# Reading an antibody interface on a polymer-forming cytoskeletal protein

The target was a polymer-forming cytoskeletal protein from Alphaproteobacteria, and the sequence used may represent just one domain of it.

Target sequence: MLAFTNAKEKQSPTIIGAGCKLTGDIKTDHVVQIHGHVVGNVTAGTVVIGRGGRVVGRVVAETLFLHGTLDGPATVDTANMFSAAQMTGVLSYRTLNITGNTGLECKLAKRKDKEK

The binder was an antibody Fv, comprising the variable domains of a heavy chain (HC) and a light chain (LC).

Starting design: VH: EVQLLESGGGLVQPGGSLRLSCAASGFTFSDYAMSWVRQAPGKGLEWVSSINAGDGTTYYADSVKGRFTISRDNSKNTLYLQMNSLRAEDTAVYYCARAYQFGDLPPRYVAVWGQGTTVTVSS VL: QAVLTQPASLSASPGASASLTCTLRSGISVQYRPIYWYQQKPGSPPQYLLRYVTDTDKQQGSGVPSRFSGSKDASANAGILLISGLQSEDEADYYCMISHNSALVFGGGTKLTVL

Predicted structure:
Amino acid sequence: MLAFTNAKEKQSPTIIGAGCKLTGDIKTDHVVQIHGHVVGNVTAGTVVIGRGGRVVGRVVAETLFLHGTLDGPATVDTANMFSAAQMTGVLSYRTLNITGNTGLECKLAKRKDKEK
Amino acid sequence: EVQLLESGGGLVQPGGSLRLSCAASGFTFSDYAMSWVRQAPGKGLEWVSSINAGDGTTYYADSVKGRFTISRDNSKNTLYLQMNSLRAEDTAVYYCARAYQFGDLPPRYVAVWGQGTTVTVSS
Amino acid sequence: QAVLTQPASLSASPGASASLTCTLRSGISVQYRPIYWYQQKPGSPPQYLLRYVTDTDKQQGSGVPSRFSGSKDASANAGILLISGLQSEDEADYYCMISHNSALVFGGGTKLTVL
Repeated sequence: MLAFTNAKEKQSPTIIGAGCKLTGDIKTDHVVQIHGHVVGNVTAGTVVIGRGGRVVGRVVAETLFLHGTLDGPATVDTANMFSAAQMTGVLSYRTLNITGNTGLECKLAKRKDKEK
Repeated sequence: EVQLLESGGGLVQPGGSLRLSCAASGFTFSDYAMSWVRQAPGKGLEWVSSINAGDGTTYYADSVKGRFTISRDNSKNTLYLQMNSLRAEDTAVYYCARAYQFGDLPPRYVAVWGQGTTVTVSS
Repeated sequence: QAVLTQPASLSASPGASASLTCTLRSGISVQYRPIYWYQQKPGSPPQYLLRYVTDTDKQQGSGVPSRFSGSKDASANAGILLISGLQSEDEADYYCMISHNSALVFGGGTKLTVL
């Protein structure tokens, strides 16, 4: 298992650049931007999967911004899905924002609001 | 109605100890992370400690590590802060707050606050 | 260097708007990062106002009037709390907060005076 944010969480990289391929898990309470290819699970405060980015694995976050591809499930509070976003698997969410024309083929599982 | 009621504050000499309690009601206590946030007189807010729901993982501000211990008793719907080796700079109003966590990450924010309990550390 | 920097004070007239800034330290980008805002009146505990990530990813706290809103200034690396239609009851201390390195980190606060 490789952790990009190991001993450097305070100054950890927030960007996995285009052309980068990572096999392993990412866990951080910061923002992670994925413009390359990740095979593994991603847990972060905010996960951004850029247009050319791809994640094969589970995503857990407070907020997800999906412009690229997620092959796997996501558990988030807020999902922000954009044009050309691709996702398979179950999206478990409290708030879902869809912008533009998406071809999503995921199952949606809305959870109750956490308020009260 | 969600309520958080702190108690246990008081006057203590430097080097002394106090245990703060926060009685929670109006929600399923065991489902929520909890935090302590303090405010010195005339100063801003300073996070002190948090405890996760579920696994009970604890987090501490650097200023209190090794001296303060956060704990919870889910059967009593009560959050605790054991404060040892108290210093003058620990003088503050201490607020209990209901925190929100996502997955097994540390708490992300607090939204429901108690009224606070005052701790004064002076000789 | 402080993680979050807020001006100590700000004054504005009733009915006007106030912009309260919260600047993140170099190396901590405001982009995609939730910024949380709190109001505290004298003698009272803080009250959660809102969180802001983007115009489509935001949350108003329970019972918080819509004249309170969030935004960001990316070029200044700052979160912004906007209060429109200022009322005398908006006179308070305002804190921003982020989750950072397993901690809840508050700014120093801004005292807003309405006069």

Binder residues carry an HC or LC prefix, and unprefixed residues belong to the target. Numbering runs sequentially along each chain, without an antibody numbering scheme. Every structure and binding effect described here came from computation, and none was measured.

The site spanned several strands and their adjoining loops. The strands offered nonpolar side chains such as V48 and F65, while the loops carried H30 and the acidic D29, E62 and D77. In the starting model, the binder's CDR-H3 loop lay against these acids, CDR-L1 and CDR-L2 met around F65, and CDR-L3 reached D29 and H30. Each variant was built on and compared with the baseline, meaning the best design up to that point.

## 1. LC Q31E

LC Q31E, in CDR-L1, weakened predicted binding. The glutamine had only grazed target V31 and Q33, and the glutamate made no lasting contact. So little was lost that the contacts hardly explained the result, although an unpaired negative charge may have been costly. The starting design remained the baseline.

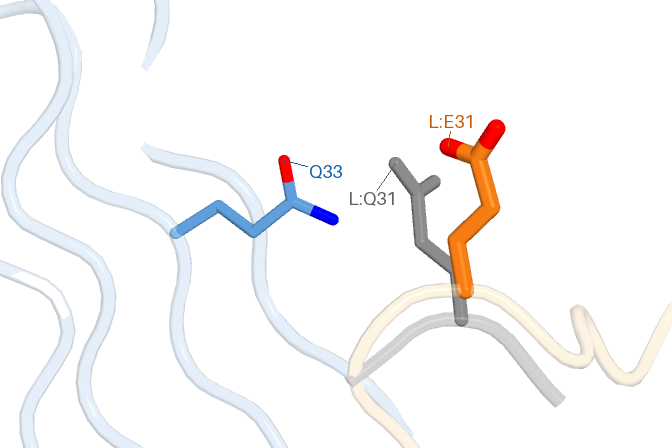
LC Q31E beside target Q33, with the old side chain in gray, the new one in orange and the target in blue. Throughout, dashed lines are the polar contacts of just the one model drawn; the text goes by what most predictions agree on, which may be fewer bonds.

## 2. HC A99T, LC R33Y and LC H100Y

Together, HC A99T, LC R33Y and LC H100Y were strongly disfavored by the calculation. Beforehand, HC A99 in CDR-H3 had no stable target partner, LC R33 in CDR-L1 brushed V31, and LC H100 in CDR-L3 rested against H30. The variant could not be placed reliably on the target, so there were no new contacts to interpret and no single substitution to blame. It was dropped.

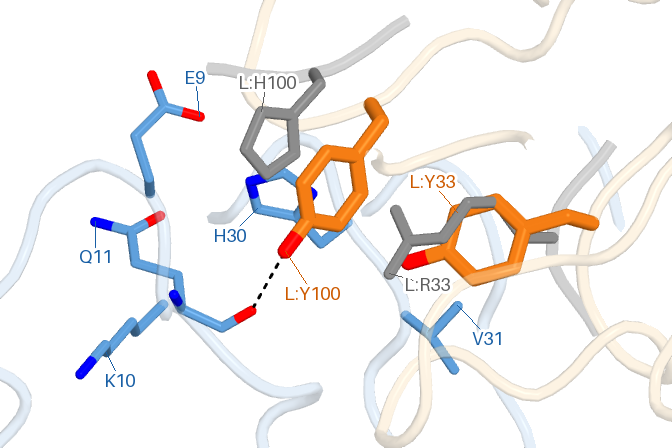
LC H100Y and LC R33Y with target E9, K10, Q11, H30 and V31.

## 3. LC H100Y

On its own, LC H100Y was predicted to improve binding. The tyrosine preserved the histidine's packing against target H30 and also reached Q11, plausibly because its larger ring covered more surface. Elsewhere, HC R108 gained contact with G45, and LC D57 replaced LC R51 as a hydrogen-bond partner of T63.

This variant became the baseline. It also suggested that the trouble in variant 2 had come from the other substitutions or from their combination with this one.

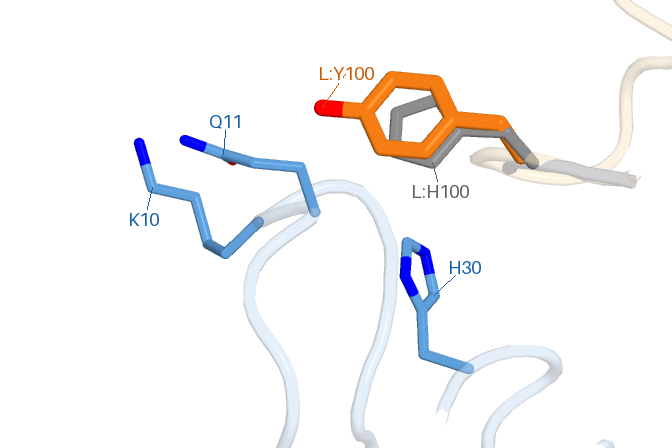
LC H100Y with target K10, Q11 and H30.

## 4. LC T56V

LC T56V, in CDR-L2, was expected to reduce affinity. The backbone hydrogen bond to target N97 survived, and the valine added packing against that residue. However, the neighboring LC D57 lost its hydrogen bond to T63, amid other gains and losses. Exchanging a hydroxyl for a methyl may have suited this polar spot poorly, and the threonine was retained.

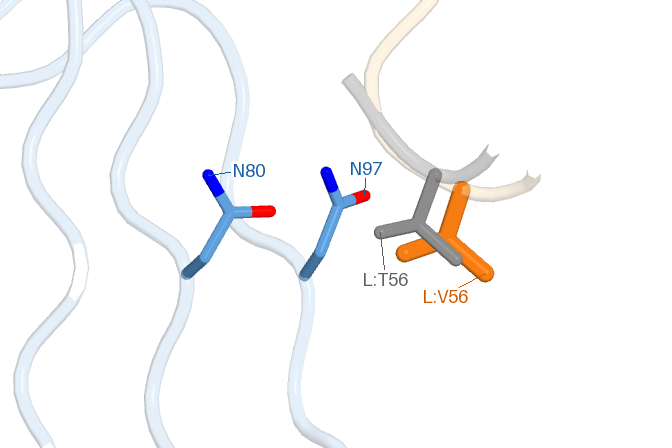
LC T56V near target N80 and N97.

## 5. HC P106H, HC R108L and HC Y109R

The CDR-H3 combination of HC P106H, HC R108L and HC Y109R was computed to be unfavorable. HC H106 added a hydrogen bond to target D29, which the proline had simply rested against. HC R109 formed salt bridges with E62 and E115, whereas the tyrosine had scarcely reached E62.

In exchange, HC L108 merely leaned on E62, giving up the arginine's salt bridge there, its hydrogen bond to the D29 backbone and its contact with G45. Those losses, or the loss of proline's rigidity, may have outweighed the gains. The baseline stood.

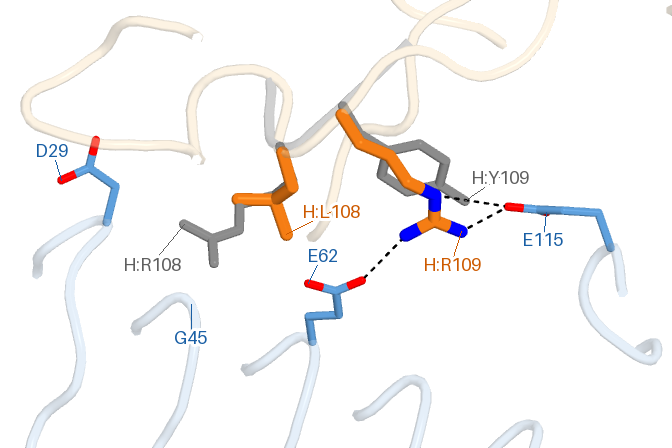
HC R108L and HC Y109R with target D29, G45, E62 and E115.

## 6. LC N101Q

Predicted binding was weaker with LC N101Q in CDR-L3. The asparagine had lain against target Q11 and hydrogen-bonded to H30, while the glutamine held H30 only through its own backbone. An extra methylene probably carried the amide out of position. The substitution was not kept.

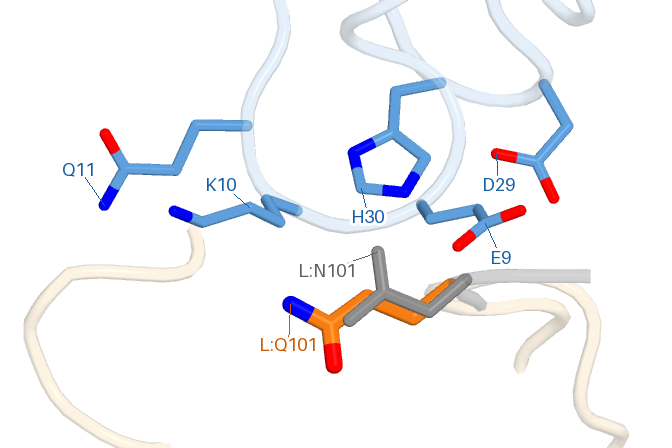
LC N101Q among target E9, K10, Q11, D29 and H30.

## 7. LC R51N

LC R51N was predicted to impair binding severely. Although it belonged to the framework, the arginine had formed a salt bridge with target E62. With the shorter, neutral asparagine, no dependable binding arrangement emerged. This suggested that the charge pair helped anchor the Fv, though the arginine might also have supported nearby loops. It stayed in the baseline.

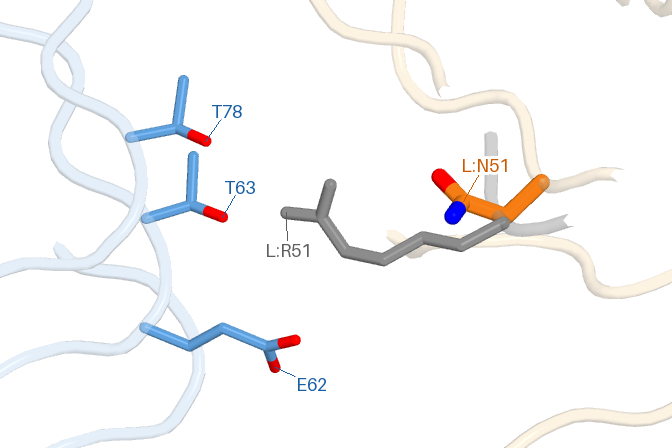
LC R51N with target E62, T63 and T78.

## 8. LC N101T

The calculation disfavored LC N101T. Like glutamine, threonine lost the packing against target Q11 and bonded to H30 only through its own backbone. A longer amide and a short, branched alcohol had now given the same result, implying that asparagine's particular geometry mattered more than polarity alone. LC N101 was retained.

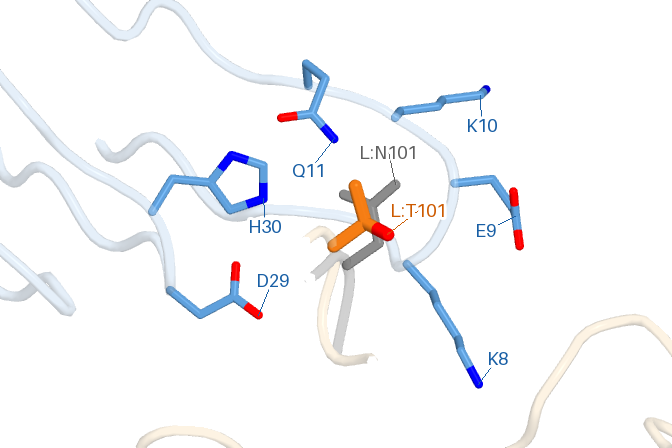
LC N101T among target K8, E9, K10, Q11, D29 and H30.

## 9. HC D104W, LC R33V and LC D57S

Combining HC D104W, LC R33V and LC D57S was expected to reduce affinity greatly. In CDR-H3, the tryptophan gave up a salt bridge with target K27 and found no stable replacement. In CDR-L2, the serine still touched F65 but lost the aspartate's hydrogen bonds to T63 and N80 and its packing against T78 and N80. LC V33 skimmed H30 and V31 much as the arginine had.

The two lost aspartates were the likeliest causes, but neither was tested alone. None of the substitutions went forward.

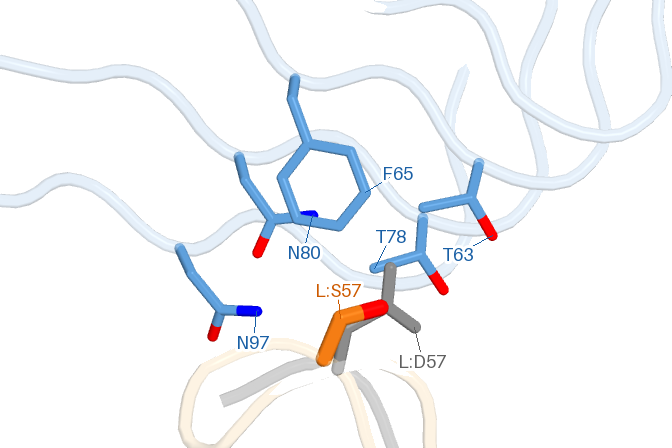
LC D57S with target T63, F65, T78, N80 and N97.

## 10. HC F102V

HC F102V, in CDR-H3, made predicted binding much stronger. The phenylalanine had lain against target E62 and D77. The valine kept both partners and also reached A61, T75 and V76, suggesting that a compact side chain could settle closer to the strands than a bulky ring.

Nearby, HC Y100 gained hydrogen bonds to D77 and R94, while HC R108 lost contact with G45. This variant, carrying both LC H100Y and HC F102V, became the baseline.

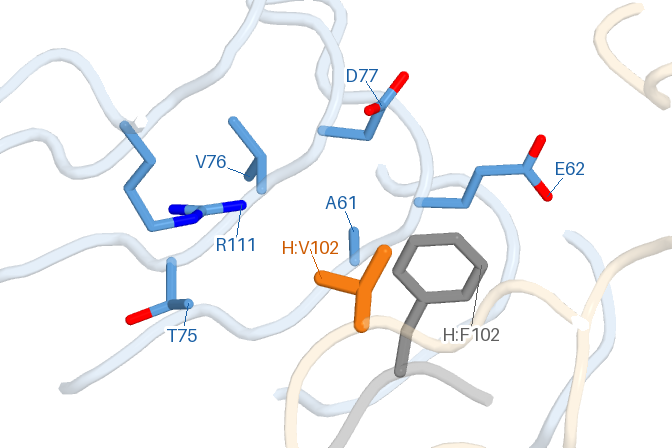
HC F102V with target A61, E62, T75, V76, D77 and R111.

## 11. LC Y32W, LC Y36R and LC Y100S

LC Y32W, LC Y36R and LC Y100S together left predicted binding about the same. In CDR-L1, the tryptophan still covered target V31, V48 and F65 and kept the backbone hydrogen bond to T46, but lost Q33. LC R36 turned a hydrogen bond with E62 into a salt bridge. LC S100 only grazed D29 and H30, giving up the tyrosine's firmer contact with H30.

Gains and losses may have cancelled, so no substitution could be called neutral by itself. The baseline was unchanged.

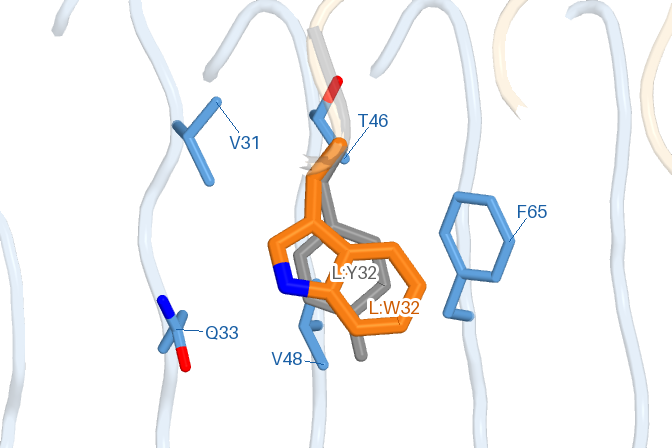
LC Y32W with target V31, Q33, T46, V48 and F65.

## 12. HC F27L

HC F27L, in CDR-H1, was computed to be roughly neutral. The phenylalanine had no persistent target contact, and the leucine just reached E115. HC Y100 lost its hydrogen bonds to D77 and R94 without evident cost, hinting that they had not been the main source of the gain in variant 10. The variant was not adopted.

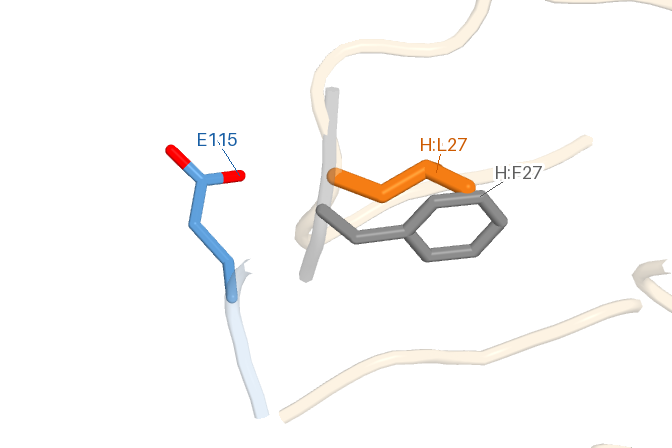
HC F27L beside target E115.

## 13. LC S102N

Expected affinity hardly moved with LC S102N in CDR-L3. Both residues hydrogen-bonded to target D29 through their own backbone, which probably explained why exchanging one small polar side chain for another mattered little. The serine stayed.

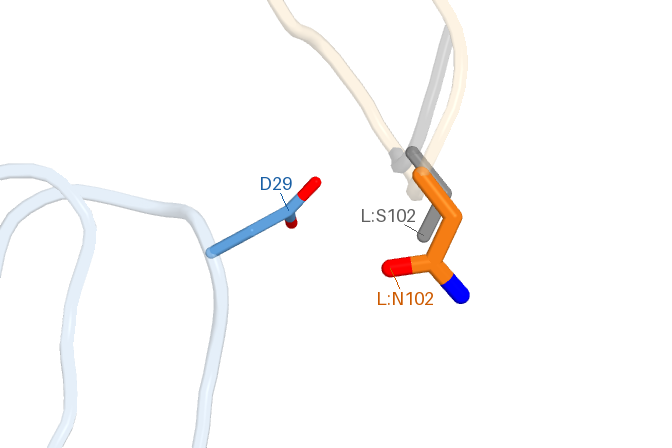
LC S102N beside target D29.

## 14. HC Y32F

HC Y32F, in CDR-H1, had no clear effect on predicted binding. Removing the hydroxyl eliminated hydrogen bonds to the backbone of target K114 and E115, and the ring rested against K114 instead. The packing may have compensated, or the bonds may have offered little advantage over bonds to water. The baseline kept its tyrosine.

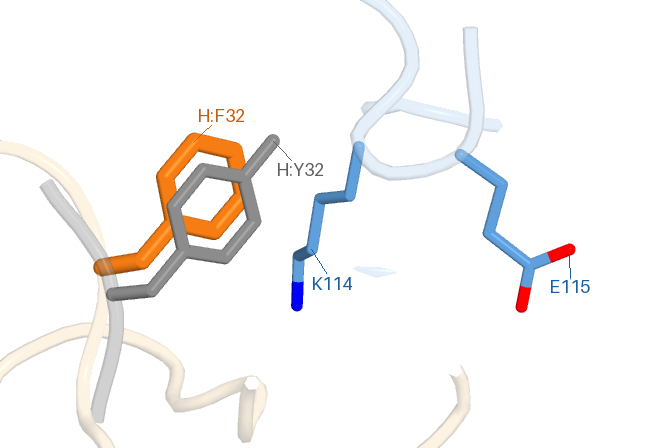
HC Y32F with target K114 and E115.

## 15. HC Y100Q, HC P106K and LC R51S

The set of HC Y100Q, HC P106K and LC R51S was computed to be highly unfavorable. In the baseline, HC Y100 had packed and hydrogen-bonded with target D77 and R94, HC P106 had lightly touched D29, and LC R51 had paired with E62. The variant yielded no trustworthy model of the complex and was discarded. Removal of LC R51 was a reasonable suspect given variant 7, but the CDR-H3 substitutions could also have contributed.

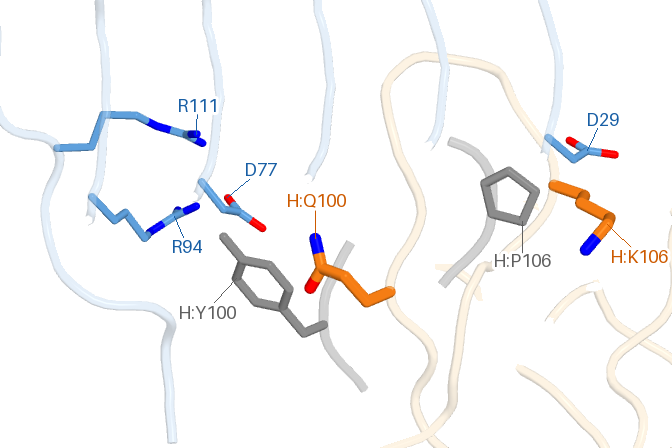
HC Y100Q and HC P106K with target D29, D77, R94 and R111.

## 16. HC L105Y

With HC L105Y in CDR-H3, predicted binding was far weaker. The leucine had nestled against target D29, T43, A44 and A61. The tyrosine lay against T28, T43, A44 and G45 and formed new hydrogen bonds, including to the backbone of T28, D29 and G45.

Elsewhere, however, HC D104 lost its salt bridge with K27, LC Y32 lost contact with Q33, and LC D57 lost its bond to T63. Accommodating the larger ring may have disturbed the wider interface, so the local gains were a poor guide. The leucine remained.

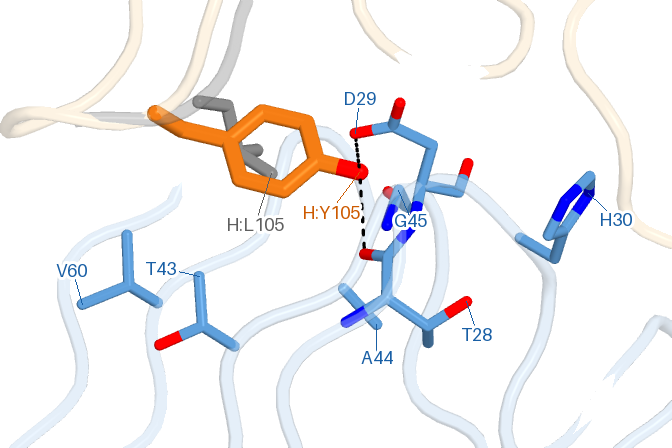
HC L105Y with target T28, D29, H30, T43, A44, G45 and V60.

## 17. HC F27L, HC G103E and HC A111D

Together, HC F27L, HC G103E and HC A111D were expected to enhance affinity. In CDR-H3, the glycine had hardly reached target V60, whereas HC E103 formed a salt bridge with R58, lay against V60 and T75, and hydrogen-bonded to T75. At positions that had lacked stable contacts, HC D111 paired with K114 and HC L27 rested against E115. HC V2 and HC T28 also engaged the target's C-terminal stretch, while HC V102 and HC L105 lost some packing.

Since HC F27L alone had been neutral, the new acids were the more plausible source of the gain, although their shares could not be separated. All three substitutions entered the baseline.

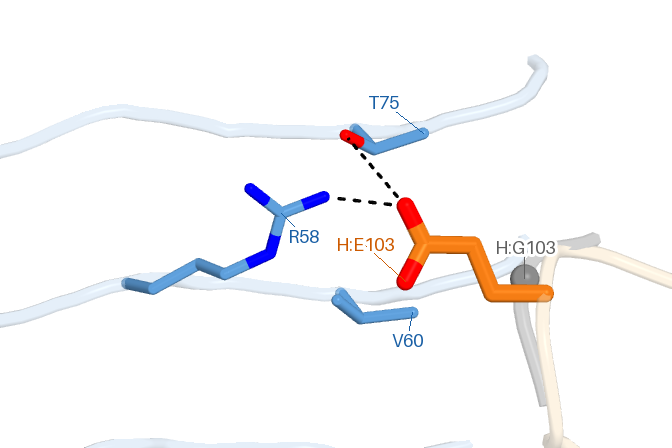
HC G103E with target R58, V60 and T75.

## The resulting design

Variant 17 was the best design overall, carrying LC H100Y, HC F102V, HC F27L, HC G103E and HC A111D. Its predicted binding was much stronger than that of the starting design, and its interface was modelled with confidence.

Final design: VH: EVQLLESGGGLVQPGGSLRLSCAASGLTFSDYAMSWVRQAPGKGLEWVSSINAGDGTTYYADSVKGRFTISRDNSKNTLYLQMNSLRAEDTAVYYCARAYQVEDLPPRYVDVWGQGTTVTVSS VL: QAVLTQPASLSASPGASASLTCTLRSGISVQYRPIYWYQQKPGSPPQYLLRYVTDTDKQQGSGVPSRFSGSKDASANAGILLISGLQSEDEADYYCMISYNSALVFGGGTKLTVL

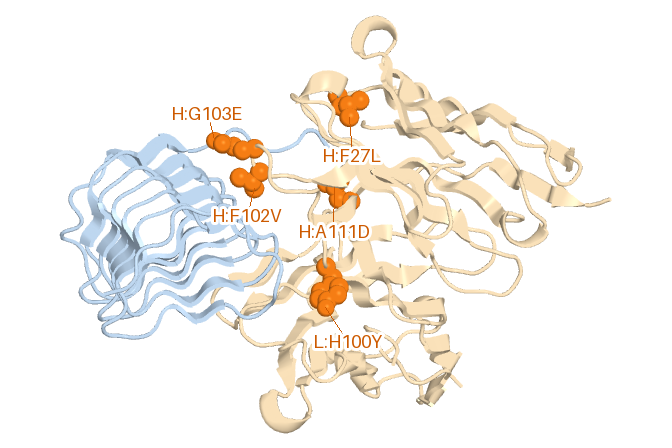
The whole final complex, with the target in pale blue, the binder in pale orange and side chains that differ from the start as orange spheres.

## What this target wants from a binder

The predictions favored charges matched to their local partners. Target E62 was held by HC R108 and the framework residue LC R51, while K27, R58 and K114 were met by HC D104, HC E103 and HC D111, respectively. Much of this evidence came from combined substitutions, so the pattern was better supported than any one pair.

For packing, the calculation preferred aliphatic side chains in CDR-H3, with the compact HC V102 against A61 and T75, and HC L105 against D29 and A44. Aromatic rings were suited to LC Y32, over V48 and F65, and LC Y100, beside H30. Short polar side chains completed the favored interface, with LC N101 bonding to H30 and LC D57 to T63 and N80.

The predictions argued against removing LC R51, placing bulky rings at HC positions 102 and 105, or replacing LC N101 with glutamine or threonine. They also disfavored glutamate at LC position 31 and valine at LC position 56. New hydrogen bonds or salt bridges did not ensure stronger predicted binding, particularly when established salt bridges were lost in exchange.